Reshaping a nanobody loop against a bacterial carboxypeptidase

The target was a D-alanyl-D-alanine carboxypeptidase family protein from Gammaproteobacteria, or possibly one domain of it: MTRAGRVPVADATAPARCDAAQRALAVAAARELGVPRDYGRTRALRLQREPRALTPIGTDVHGRVQWLEPRAARAFLRMHASALDDGVVLDVVSAFRSASYQLGILQRKRERGESIEQILAVSAAPGYSEHHSGRALDLTTPGYPALEEAFEHSPAFAWLMREAGRFRFHLSYARDNRHGIAYEPWHWCWRSR

The starting binder was a nanobody of 121 residues: EVQLVESGGGLVQAGGFLRLSCELRGSTSRIFTMAWFRQAPGKEREFVAGMVSNGNSVEFVKGRFTISRDNAKSTVYLQMSSLKPEDTAIYFCARGDGLFIPLSVDNYDYWGRGTQVTVSS

Computed backbone of the complex, before any changes:
Amino acid sequence: MTRAGRVPVADATAPARCDAAQRALAVAAARELGVPRDYGRTRALRLQREPRALTPIGTDVHGRVQWLEPRAARAFLRMHASALDDGVVLDVVSAFRSASYQLGILQRKRERGESIEQILAVSAAPGYSEHHSGRALDLTTPGYPALEEAFEHSPAFAWLMREAGRFRFHLSYARDNRHGIAYEPWHWCWRSR
Amino acid sequence: EVQLVESGGGLVQAGGFLRLSCELRGSTSRIFTMAWFRQAPGKEREFVAGMVSNGNSVEFVKGRFTISRDNAKSTVYLQMSSLKPEDTAIYFCARGDGLFIPLSVDNYDYWGRGTQVTVSS
């Protein structure tokens, strides 16, 4: 009998959020790692405010507790239940990420020799990721590897394209999107309107 | 077709131990989530512990409850230790598909009838 990690969700501490000053520091550090000064303008991406409150939604495919801002959390759990009723499984790969957390990812990729251009083709720079808002999710379904374009061929993706709008979740990075980010069929973001 | 049968509840003194069992009967996929919820008198049903068929697990009761499984018997267990009167509740087993372990009752599609656990002082 093998036991994976334990995360008691009721006792889990919400991830630290960056305030405006901490976000500015993460953005400045990202510029030192090669992010262009005019990145937001040229990619049509906005700096993301981090939420004051987070609601735990459950554990992801790696056994880690994931969090969304309270309204997005409620919407996702309703969407997940609705998908289940239709025989569709939605698994969570990731949700909230702070700007500081995203900076750490950028740092490690740079240390491994990835160019800034390669990194920014597949992810938003620290401060500009929708995951910072607590409204974005990376999703998958059984039989499909996480964070791969093959997800677009899944019954879950077909369901999301038909039904996610009812829950105010939208695909942020379609093919040839104006943000210069590679196609991400797994990335869905809640909008209040 | 899919049935969940809980057993192992009962009356126990504070500080005692119980092991709850949940047998999954009927056809099932290879990838699924099993969870224990509990409902105390006058309260909402709350998540206690969950695990996926591939071994990841989460437990809410700080170091006192452990979820485990026996795939050969299609059975999931909740080992309960250091029981307190506030653990008195009906304990329900639930099943969902996939690897995500949601915290809400609405996100599980099969439920057992429940087993009563009563912890006396």

The site combined strands around the target's Ile57 to Thr59 and Asp91 to Val92, a helical face running from Phe76 to Leu84, and nearby loops. The nanobody met it mostly through CDR3, its third binding loop, with help from CDR2 and the framework. Numbering here runs sequentially along each chain and follows no antibody scheme.

All structures and outcomes came from computation, and none was measured in an experiment. Each candidate was compared with the reference, meaning the best design up to that point.

The first candidate had alanine in place of the binder's Asn107, in CDR3, and its predicted binding was weaker. The asparagine had formed hydrogen bonds with the target's His80 and the backbone of Leu77. Alanine's methyl group cannot do that, which may be why the candidate found no reliable binding position. The starting design remained the reference.

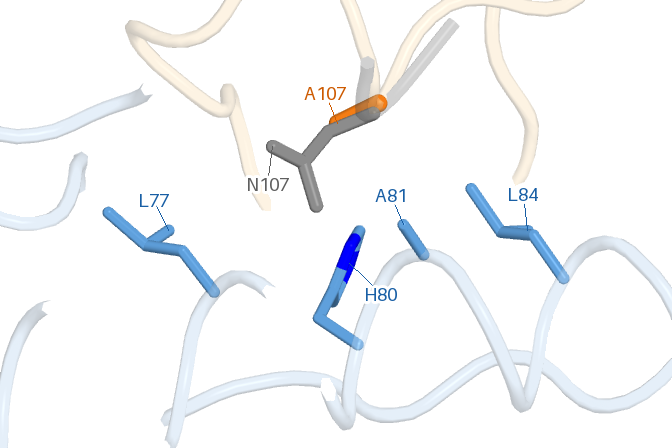
Alanine (orange) in place of the binder's Asn107 (gray), with the target's Leu77, His80, Ala81 and Leu84 in blue. In every panel, a dashed line is a polar contact in that particular model; some don't hold up in repeat predictions, and the text doesn't count them.

With phenylalanine in place of Leu103, also in CDR3, predicted binding was much stronger. The leucine had rested against the target's Pro56, Ile57 and Gly58. Phenylalanine kept those contacts, extended them to Ala10, Thr59 and Val65, and gained a backbone-to-backbone hydrogen bond with Ile57. The nanobody also shifted, bringing its Asp109 against the target's Leu84. A broad, flat ring probably covered this largely nonpolar patch better than leucine could. This candidate became the reference, and Phe103 was carried forward.

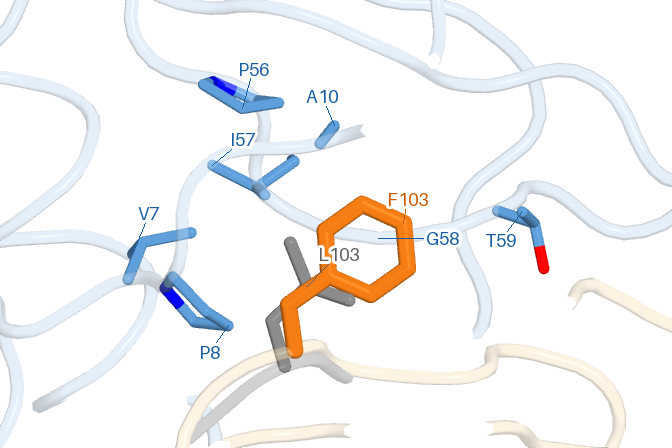
Phenylalanine in place of Leu103, near the target's Ala10 and Pro56 to Thr59.

Valine in place of the neighboring Ser104 came out far behind in the prediction. The serine had only grazed the target's Arg6, Pro8 and Leu77, yet with valine the complex could not be modelled with confidence. Such light contacts do not explain the loss, though a branched side chain may have crowded the space or strained the loop.

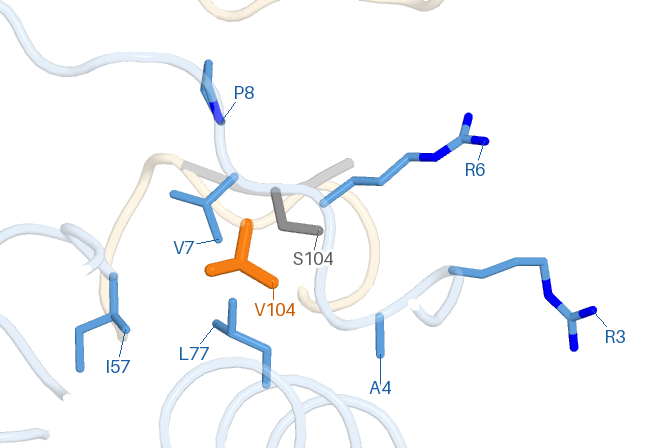
Valine in place of Ser104, laid onto the reference pose near the target's Arg6, Pro8 and Leu77.

Alanine in place of Asn107 was then tried with Phe103 present, and predicted binding was much weaker. In this reference, the asparagine lay against the target's His80 as well as hydrogen bonding to it and to the Leu77 backbone. Alanine merely brushed His80, Ala81 and Leu84. Elsewhere, the binder's Phe103 reached the target's Val9, while its Asn56 lost touch with the target's Gly63. The better packing at position 103 apparently did not make the polar link to the helix dispensable.

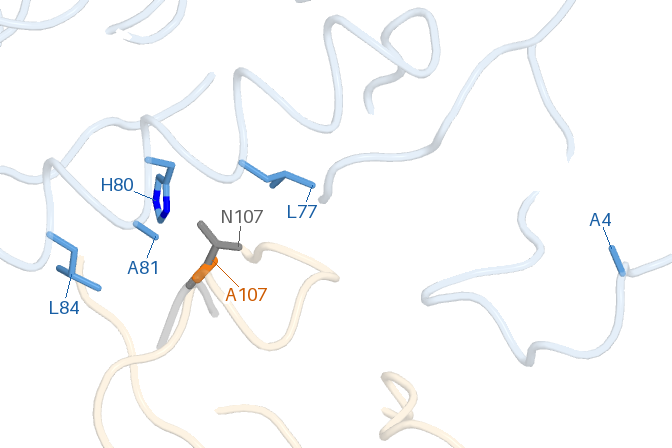
Alanine in place of Asn107 in the Phe103 design, beside the target's Leu77, His80, Ala81 and Leu84.

Another CDR3 candidate carried glutamate in place of Asp106 and fell well behind in the prediction. The aspartate had sat at the fringe of the target's Arg3, Ala4 and Ala81, whereas glutamate made no lasting contact. The nanobody moved, and its framework residue Phe60 came away from the target's Ala10. Both side chains are negatively charged, so length or geometry was the likelier cause, though the contacts do not show how.

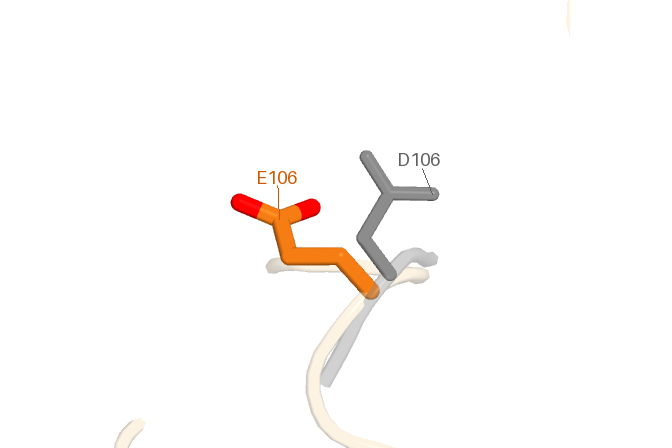
Glutamate in place of Asp106, with the old binder laid onto the new pose and no target residue close enough to be drawn.

Phenylalanine in place of Tyr108, farther along the loop, made predicted binding much weaker. The tyrosine had only skimmed the target's Leu84, but removing its hydroxyl left no dependable pose. That group may have served a purpose within the nanobody, since the interface offered no clear explanation.

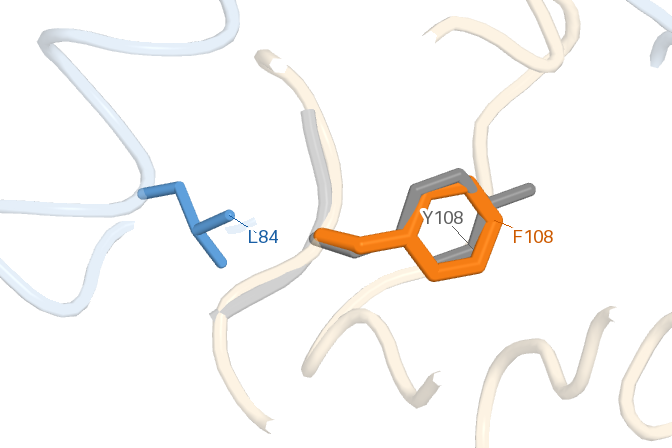
Phenylalanine in place of Tyr108, laid onto the reference pose beside the target's Leu84.

The prediction put glutamate in place of Pro102, in the middle of CDR3, far behind the reference. Proline had lightly touched the target's Ile57, Gly58 and His80, and the glutamate version had no convincing fit. Proline restricts the backbone and may have held its neighbors in position. Bringing a charge close to nonpolar surface could also have been costly.

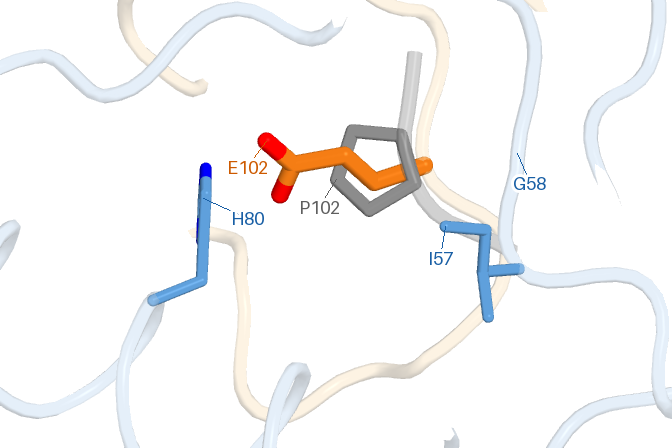
Glutamate in place of Pro102, laid onto the reference pose near the target's Ile57, Gly58 and His80.

Predicted binding dropped sharply with alanine in place of Gly98, earlier in the same loop. Glycine had made faint contact with the target's Val89, Asp91 and Pro142, and alanine stayed just within reach of Val89 and Asp91. The nanobody shifted, and its Asp97 no longer rested on Val89. Glycine permits backbone angles that other residues resist, so even a methyl group may have disturbed the loop's path.

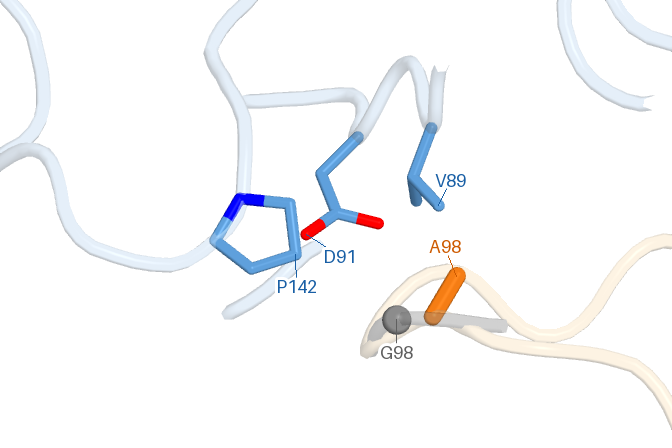
Alanine in place of Gly98, near the target's Val89, Asp91 and Pro142.

Next came isoleucine in place of Phe100 in CDR3, and predicted binding was far weaker. The phenylalanine had nestled among the target's Ile57, Gly58, Thr59, Phe76, His80, Asp91 and Val92, with its backbone hydrogen bonded to Asp91. It thus touched both the strands and the helix. Isoleucine gave no trustworthy pose, suggesting that a shorter, branched side chain could not span the same space.

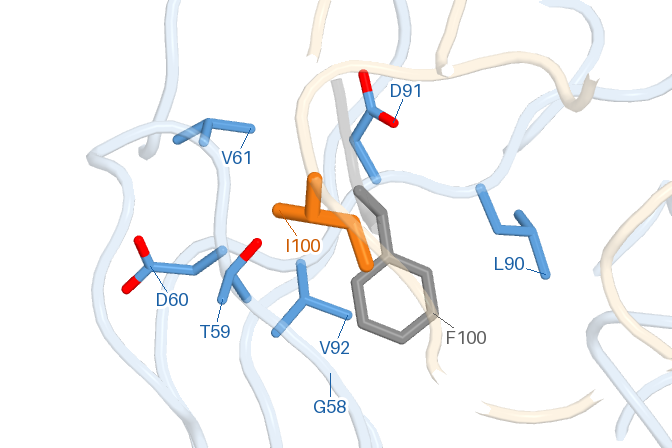
Isoleucine in place of Phe100, laid onto the reference pose among the target's Gly58, Thr59, Asp91 and Val92.

Leucine in place of Phe100 came out a long way behind in the prediction. It preserved the backbone bond to the target's Asp91 and still lay against Gly58, Phe76, His80 and Val92, but gave up packing with Ile57, Thr59 and Asp91. As the nanobody moved, its Phe103 lost both packing and the backbone bond with Ile57, and its Asp97 left Val89. Being hydrophobic was evidently not enough, and the full ring seems to have helped seat the rest of the loop.

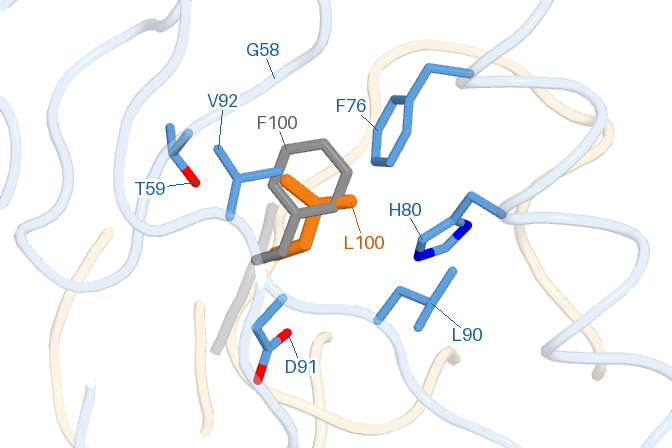
Leucine in place of Phe100, among the target's Gly58, Phe76, His80 and Val92.

When arginine stood in place of Asn107, predicted binding was much weaker. The short amide that had bonded to the target's Leu77 and His80 gave way to a long, positively charged side chain, and the resulting pose was uncertain. Arginine can donate hydrogen bonds, but it probably could not present them at the distance this helix required.

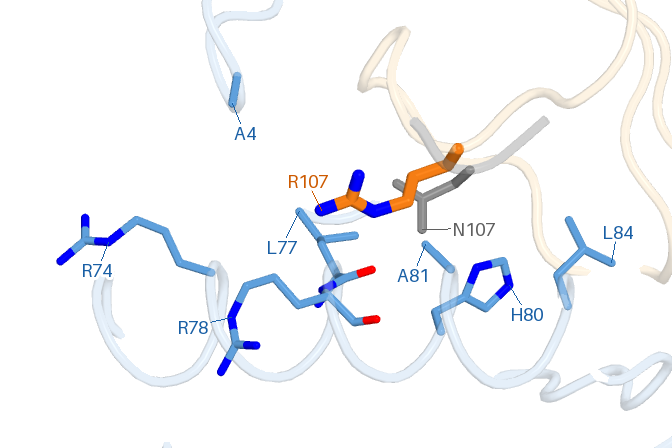
Arginine in place of Asn107, beside the target's Arg74, Leu77, Arg78 and His80.

The candidate with glycine in place of Phe100 trailed by a wide margin in the prediction. It removed the ring that had bridged the target's strands and helix, and no credible complex emerged. Together with the isoleucine and leucine results, this suggested that the space needed filling with a side chain of the ring's size and shape.

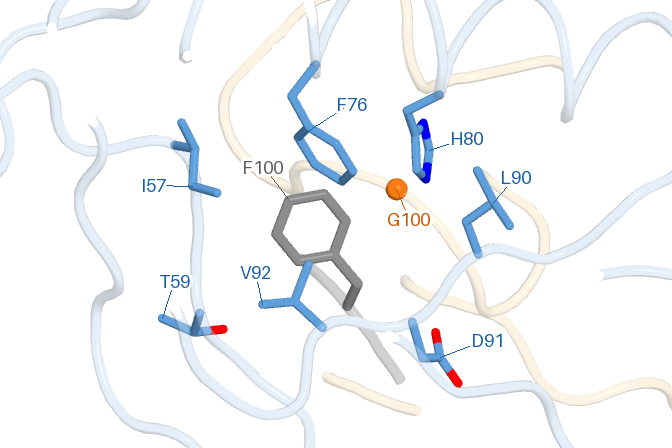
Glycine in place of Phe100, laid onto the reference pose near the target's Ile57, Phe76, His80 and Val92.

Threonine in place of Ser104 led to much weaker predicted binding. It retained a hydroxyl where serine had grazed the target's Arg6, Pro8 and Leu77, yet the nanobody could not be placed reliably. Threonine and valine both branch right next to the backbone, so their shared shape was a more plausible problem than a loss of polarity.

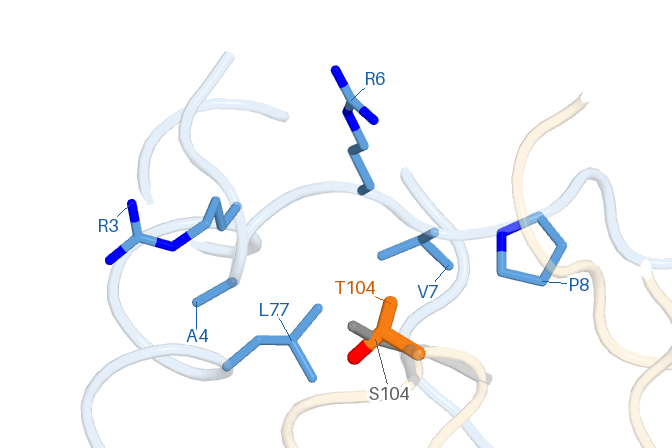
Threonine in place of Ser104, laid onto the reference pose near the target's Arg6, Pro8 and Leu77.

With glutamate in place of Tyr108, the design finished far behind in the prediction. Tyrosine's glancing contact with the target's Leu84 gave way to an unresolved pose. Since phenylalanine had fared similarly, the ring and hydroxyl may both have supported the loop, but the contacts did not establish this.

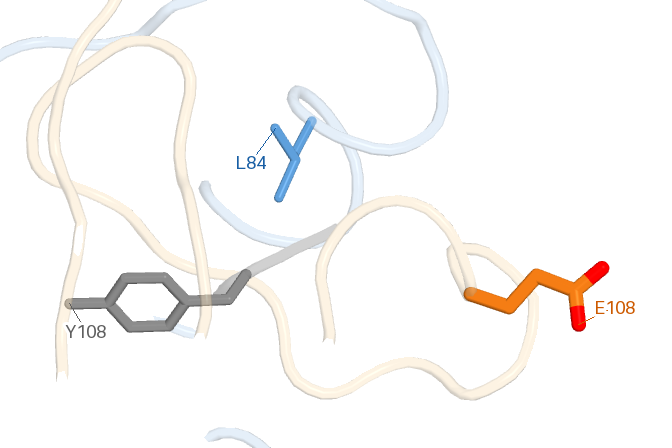
Glutamate in place of Tyr108, laid onto the reference pose beside the target's Leu84.

Valine in place of Gly96, near the start of CDR3, made predicted binding stronger. Glycine had had no consistent contact with the target, while valine settled against its Leu84. This pairing of nonpolar side chains probably outweighed the loss of contact between the binder's Asp97 and the target's Val89. That same contact had vanished in weaker candidates, so its loss alone was a poor guide to outcome. The candidate became the reference, carrying both Val96 and Phe103.

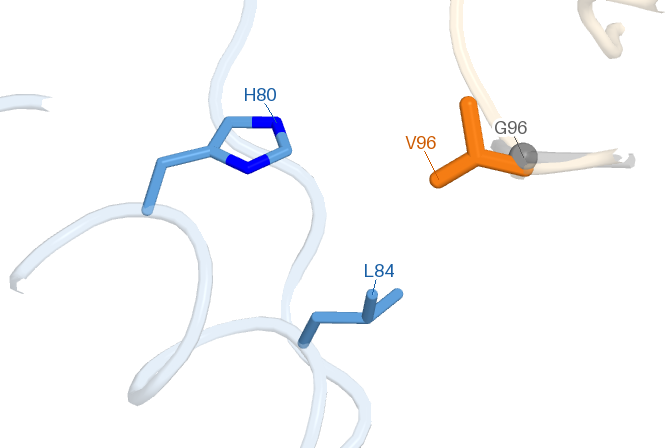
Valine in place of Gly96, near the target's His80 and Leu84.

On that background, valine in place of Asn107 gave much weaker predicted binding. Valine still pressed against the target's Leu77 and His80, but the hydrogen bonds to both were gone. The nanobody shifted, its Ser104 meeting the target's Leu77 and its Phe60 leaving the target's Val9. With packing retained and the design still behind, the hydrogen bonds looked like asparagine's main contribution. The reference kept Asn107.

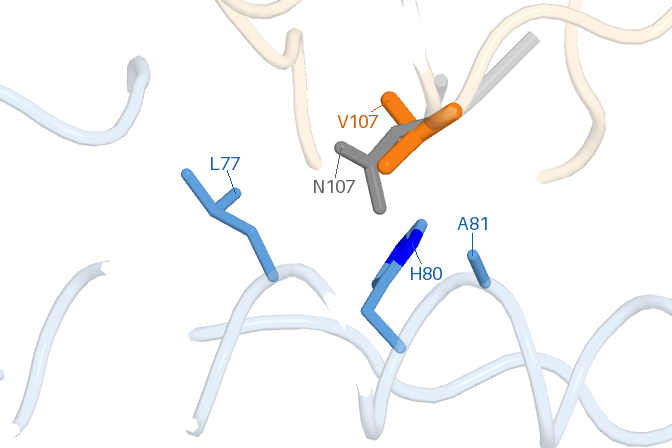
Valine in place of Asn107, beside the target's Leu77, His80 and Ala81.

The best design overall had phenylalanine in place of Leu103 and valine in place of Gly96. Its interface was modelled with confidence, and its predicted binding was much stronger than that of the starting nanobody.

Its sequence was: EVQLVESGGGLVQAGGFLRLSCELRGSTSRIFTMAWFRQAPGKEREFVAGMVSNGNSVEFVKGRFTISRDNAKSTVYLQMSSLKPEDTAIYFCARVDGLFIPFSVDNYDYWGRGTQVTVSS

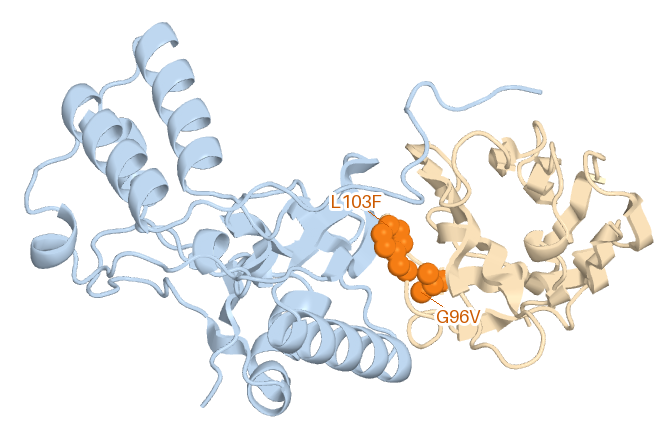
The final complex, with the target in pale blue, the binder in pale orange and the side chains that differ from the start as orange spheres.

For this target, the predictions favored a CDR3 with phenylalanine at position 100 to bridge the strands and helix, and another at 103 to cover the target's Pro56 to Thr59 and Val65. They favored asparagine at 107 for hydrogen bonds to the target's Leu77 and His80, and a compact hydrophobic residue, valine, at 96 against its Leu84. The modelled interface also included backbone bonds from the binder's Leu99 and Phe100 to the target's Asp91, from Ile101 to Thr59, and from Phe103 to Ile57. Outside CDR3, the binder's Asn56, Val58 and Phe60 added contacts that no substitution tested.

The predictions argued against smaller or nonaromatic side chains at binder position 100, against trading away the short amide at 107, and against branching at 104. They also favored keeping Gly98, Pro102, Asp106 and Tyr108, which hardly touched the target but tolerated none of the substitutions tried.